Biochemist: The target is a YwqK family antitoxin from a Streptomyces toxin-antitoxin system: MTLPRIDIDDPKVDFDDGERLFYQGELFTGEVVEYQGSALVSLETYRDGIVDGPVRQWYEDGTLRAEGTMRAGFPVGESRTHGP

The starting nanobody, numbered sequentially, is: QVQLQESGGGSVQPGGSLTLSCAASGYTSGIIAMGWFRQAPGKENEGVAAIYIKTGAKTYADSVKGRFTISRDNAKDTVYLRMNSLKPEDTAIYYCASLGPTDEGRIGFPYWGQGTQVTVSS

Here is the predicted structure of the unmutated complex.
Amino acid sequence: MTLPRIDIDDPKVDFDDGERLFYQGELFTGEVVEYQGSALVSLETYRDGIVDGPVRQWYEDGTLRAEGTMRAGFPVGESRTHGP
Amino acid sequence: QVQLQESGGGSVQPGGSLTLSCAASGYTSGIIAMGWFRQAPGKENEGVAAIYIKTGAKTYADSVKGRFTISRDNAKDTVYLRMNSLKPEDTAIYYCASLGPTDEGRIGFPYWGQGTQVTVSS
Repeated sequence: MTLPRIDIDDPKVDFDDGERLFYQGELFTGEVVEYQGSALVSLETYRDGIVDGPVRQWYEDGTLRAEGTMRAGFPVGESRTHGP
Repeated sequence: QVQLQESGGGSVQPGGSLTLSCAASGYTSGIIAMGWFRQAPGKENEGVAAIYIKTGAKTYADSVKGRFTISRDNAKDTVYLRMNSLKPEDTAIYYCASLGPTDEGRIGFPYWGQGTQVTVSS
């Protein structure tokens, strides 16, 4: 089972709906990716237009830069390490 | 290095409004979102609102939905939190934070502001 994956530059992505992400007029559930040239550099997982699930970033050479998991737009497990 | 500076805190009566600003300066790649957190006396830090830079997607804690609005001014690298219908339980130190890659290879909050006090007193 594979979540749908769309490019952030896809012309059917709507960034003007404000609080939630839409694709082709519907709330999006799936992965939003960004490329620099042919290199995958960013992946954000959405559920019903809100970031929820895995988030990953890579350097252009393909090396993983960072990863985490979001729940309702906030990182899981970070509340106890938040703050200055 | 990114530096974050909050402003706009103060004291208001219940039902009042305040707008917080977070000015970002410096350079870093990989910022995913900008957000607001708050810490009330004797409580843990909690997320209030976030705006995802690439998509414009926004999220809010349930306790502030319908009352708070996050927005971003791309030209000034500034994020705002407009707070309406303020309640005594909104009293806290409010922190701006950036979400992005940490040196440990996790997605977290590598940069934080110093905080601004919001007091809602009856």

Structural biologist: However plausible, the structures and binding effects here are computed, not measured.

Biochemist: The first step is I107->L in CDR3, where isoleucine lies against target V55, A66, E67, G68 and M70. True or false: this costs binding.

Structural biologist: True, predicted binding falls. Leucine keeps those neighbors except M70, while binder contacts with target F74 and P75 are lost elsewhere. Its branching may fit less well. The starting design remains our reference.

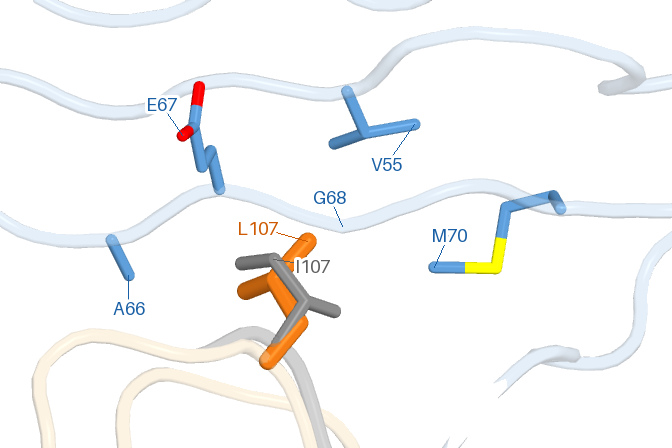
I107->L, with the old side chain gray, the new one orange, and target V55, E67 and M70 blue. Each close-up shows one of several predicted models, with close polar atoms joined by dashes; the description keeps to bonds found in a majority of the models.

Biochemist: In CDR2, A57 only grazes target G18, E19, Y46 and G49. Does A57->V weaken binding?

Structural biologist: No, it is predicted to strengthen it, and joins the reference. Valine reaches target R20, L21 and Y46, probably filling space that alanine leaves empty.

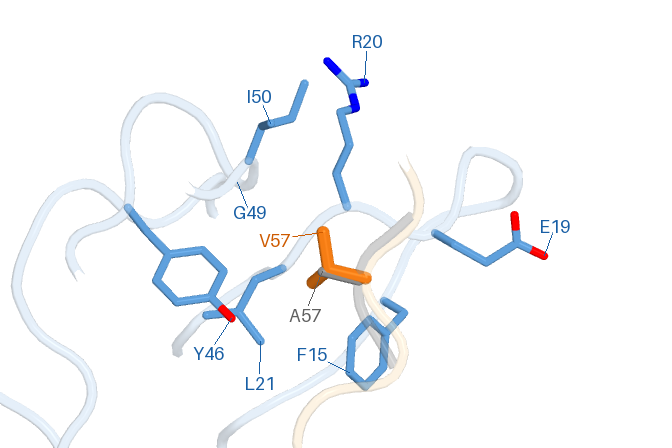
A57->V beside target R20, L21 and Y46.

Biochemist: CDR2's Y52 rests on target V51 and G73, hydrogen-bonding to G73's backbone. Would Y52->L bind less well than the reference?

Structural biologist: Yes, less well, as modelled. Leucine touches target V51 and M70, but the hydrogen bond goes and the binder shifts. Tyrosine may help set its position.

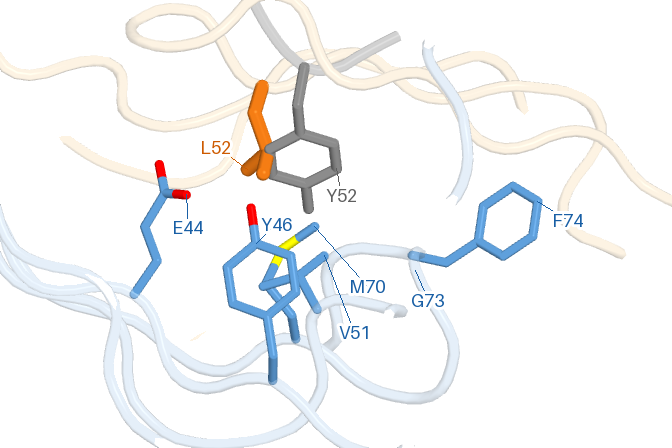
Y52->L near target V51, M70 and G73.

Biochemist: What is G56->P likely to do? That CDR2 glycine just brushes target E19.

Structural biologist: Likely nothing to predicted binding, so glycine stays. Proline meets target F15, but binder V57 loses target Y46, perhaps an even trade.

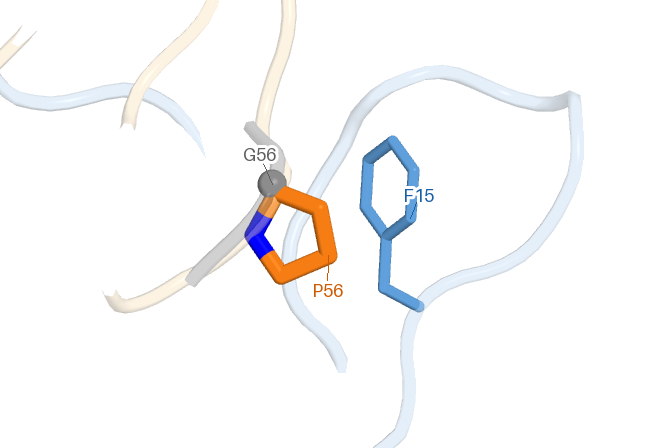
G56->P beside target F15.

Biochemist: CDR3's G108 hardly reaches target E78. Before I order G108->E, does it hurt binding?

Structural biologist: No, it is predicted to help, and enters the reference. Glutamate settles against target S79, while binder I107 gains target Q57 and binder W112 gains target P84. No salt bridge appears, so added packing is the likelier explanation.

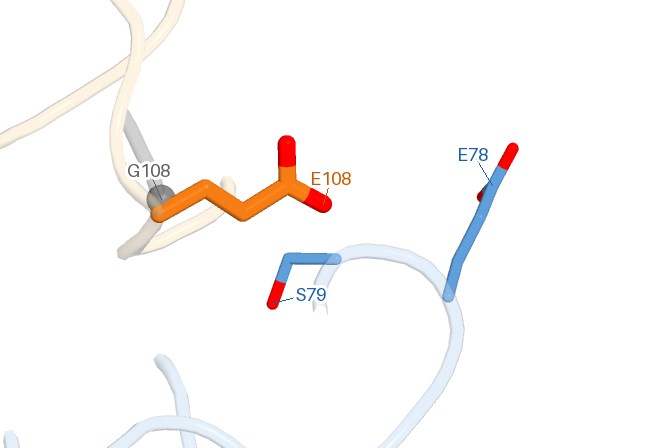
G108->E with target E78 and S79.

Biochemist: CDR2's K54 touches target I8 and forms a salt bridge with E34. True or false: K54->I costs binding.

Structural biologist: True, computed binding drops. Isoleucine keeps I8 but cannot pair with the acidic E34, a probable cause. Binder S29 also loses its hydrogen bonds to target R65.

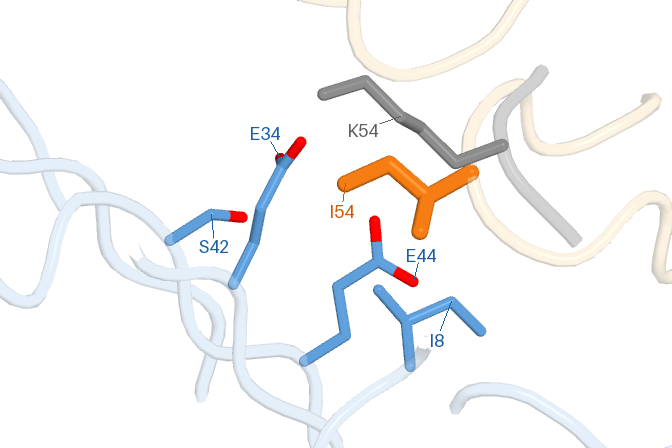
K54->I near target I8 and E34.

Biochemist: In CDR1, G30's backbone hydrogen-bonds to target Q57. Does G30->D weaken binding?

Structural biologist: No, predicted binding looks unaffected, and the reference stands. Aspartate forms a salt bridge with target R65, but the Q57 bond and binder S29's bonds to R65 disappear, possibly cancelling the gain.

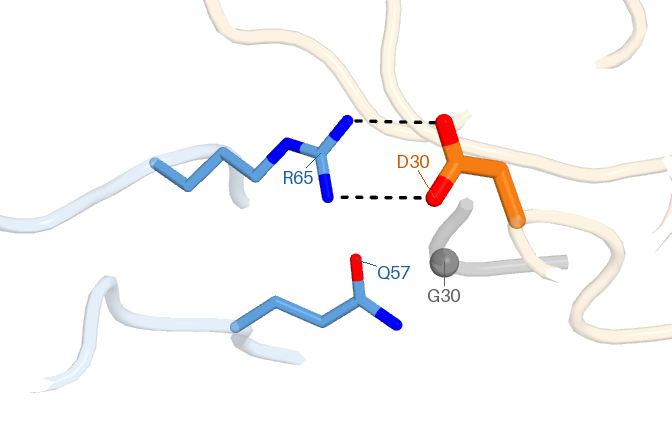
G30->D with target Q57 and R65.

Biochemist: Would G30->D + G100->Q + P110->Q bind less well than the reference? G30 has that Q57 bond, while CDR3's G100 and P110 make no lasting target contact.

Structural biologist: No, it is expected to bind better, and all three carry forward. D30 again pairs with target R65. Binder R106 gains target E78, binder W112 gains target T81, and binder I107's backbone bonds to target S79. Neither glutamine steadily touches the target, but since G30->D alone is neutral, one or both may help by reshaping CDR3.

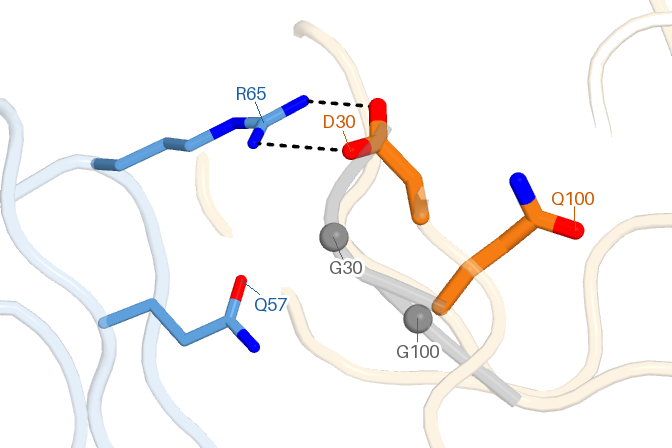
G30->D + G100->Q with target Q57 and R65.

Biochemist: CDR3's L99 now leans on target M70 and P75. What is L99->S likely to do?

Structural biologist: Likely diminish binding greatly, by the prediction. Serine scarcely reaches M70, and binder I107 loses both M70 and its bond to target S79. A small polar residue probably leaves this hydrophobic patch poorly covered.

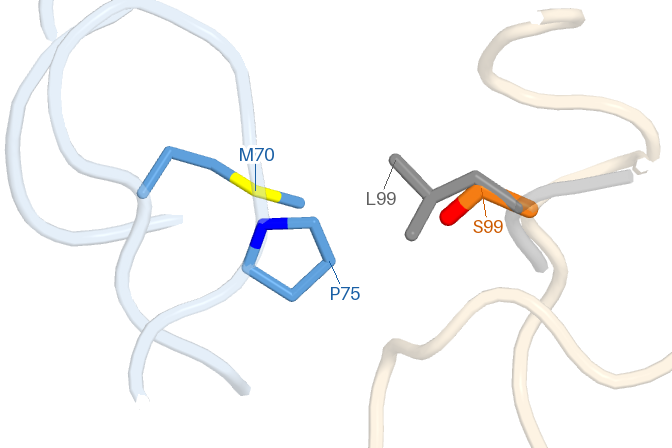
L99->S beside target M70 and P75.

Biochemist: Binder Y52 holds target V51 and G73; in CDR3, P101 touches target R65 and G105 pairs backbones with target E67. Before I order Y52->V + P101->L + G105->R, does it hurt?

Structural biologist: Yes, predicted binding suffers badly. The binder cannot be placed reliably, so there are no new contacts to interpret, and no single edit can take the blame.

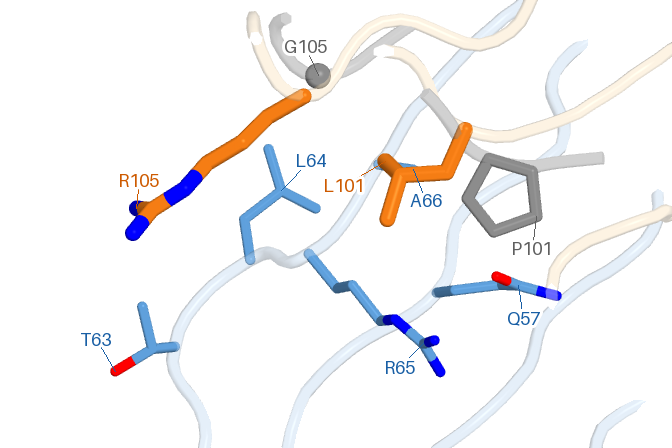
P101->L + G105->R near target Q57, R65 and A66.

Biochemist: True or false: Y52->F costs binding, given tyrosine's packing on target V51 and G73 and its bond to G73.

Structural biologist: True, modelled binding weakens. The ring still touches both residues, but the hydrogen bond is gone, suggesting that the hydroxyl itself matters.

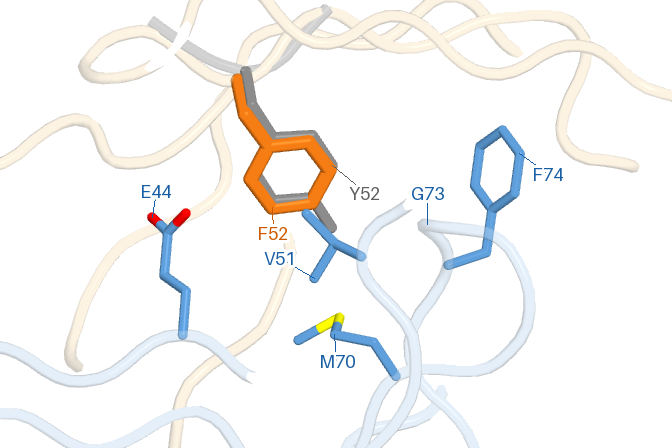
Y52->F with target V51 and G73.

Biochemist: CDR2's K58 lies against target G18 and E19, pairing backbones with E19. Does K58->A weaken binding?

Structural biologist: No, it looks unchanged in the prediction, and lysine stays. Alanine keeps G18 and the backbone bond, while binder R72 gains a salt bridge with target D17. The backbone probably matters most here.

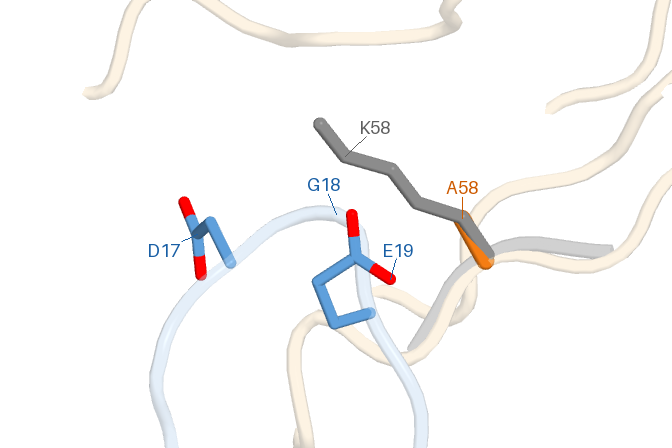
K58->A near target D17, G18 and E19.

Biochemist: Binder I107 now contacts target V55, R56, A66, E67 and M70, with backbone bonds to E67 and S79. Would I107->G bind less well than the reference?

Structural biologist: Yes, far less well, as computed, and no trustworthy arrangement emerges. Removing the side chain plausibly leaves a gap and loosens the loop.

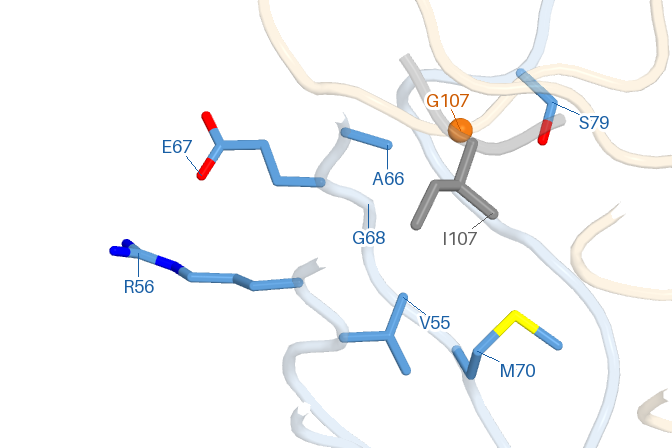
I107->G among target V55, A66, E67 and M70.

Biochemist: CDR1's I32 touches target Q57. CDR2's T59 lies along target A72, G73 and F74, bonding to A72's backbone, and binder G105 bonds to target E67. What is I32->K + T59->I + G105->N likely to do?

Structural biologist: Likely cut predicted binding sharply. K32 forms a salt bridge with target E44, and N105 adds a bond to target R65's backbone. I59 gains target I50 but loses A72, while binder T55 and V57 lose target Y46. Disturbed CDR2 contacts may outweigh the gains, though no edit is isolated.

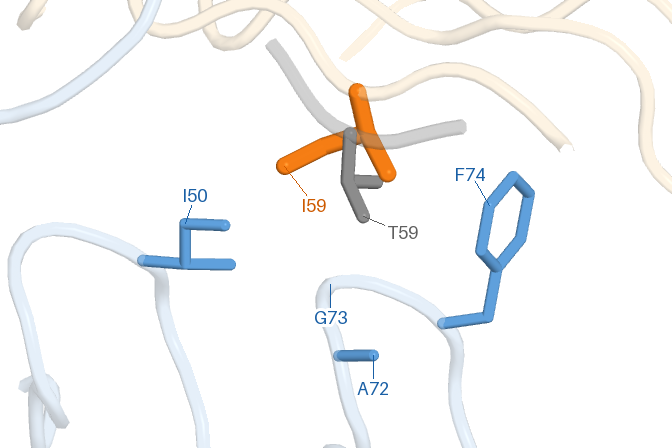
T59->I beside target I50, A72, G73 and F74.

Biochemist: In CDR2, A50 touches target F74, and V57 touches target R20, L21 and Y46; binder G105 has its E67 bond. Before I order A50->D + V57->I + G105->N, does it hurt?

Structural biologist: No, it is predicted to be essentially neutral, leaving the reference unchanged. D50 keeps F74, I57 trades Y46 for target G18, and N105 again bonds to target R65. Binder T59 loses its bond to target A72, so gains and losses may balance.

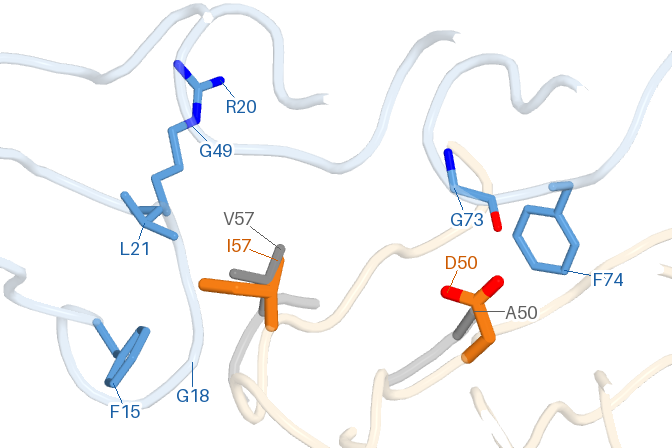
A50->D + V57->I with target G18, R20, L21 and F74.

Biochemist: Back to binder I107, against target V55, R56, A66, E67 and M70. True or false: I107->N costs binding.

Structural biologist: False; predicted binding is retained, though isoleucine stays. Asparagine keeps A66, E67 and the backbone bonds, adding hydrogen bonds to target Q57 and the backbone of V55. These probably compensate for lost hydrophobic packing, as leucine and glycine cannot.

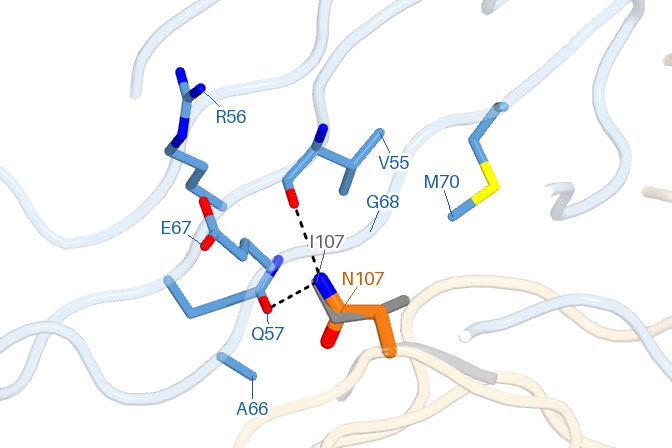
I107->N among target V55, Q57, A66 and E67.

Biochemist: Which design is best overall?

Structural biologist: The one with G30->D + A57->V + G100->Q + G108->E + P110->Q, predicted to bind far better than the start: QVQLQESGGGSVQPGGSLTLSCAASGYTSDIIAMGWFRQAPGKENEGVAAIYIKTGVKTYADSVKGRFTISRDNAKDTVYLRMNSLKPEDTAIYYCASLQPTDEGRIEFQYWGQGTQVTVSS

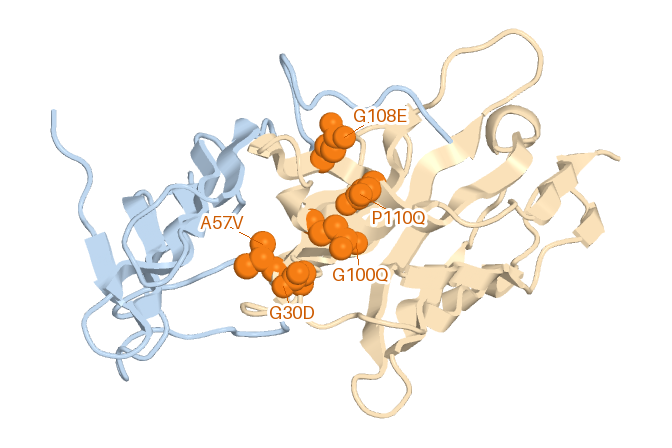
The final complex, with the target pale blue, the binder pale orange and side chains differing from the start as orange spheres.

Biochemist: What does this target want from a binder?

Structural biologist: In CDR2, the predictions favor tyrosine at 52 to bond with target G73, lysine at 54 opposite target E34, and a modest hydrophobic side chain at 57 against target L21 and Y46. In CDR3, they favor leucine at 99 over target M70 and P75, glutamate at 108 beside target S79, and either isoleucine's packing or asparagine's hydrogen bonds at 107. Glutamines at 100 and 110 are favored as a set with aspartate at 30.

They argue most strongly against serine at 99 and glycine at 107, and also against leucine at 107, removing binder Y52's hydroxyl or making position 54 hydrophobic. An added salt bridge or hydrogen bond need not improve predicted binding when existing contacts are lost with it.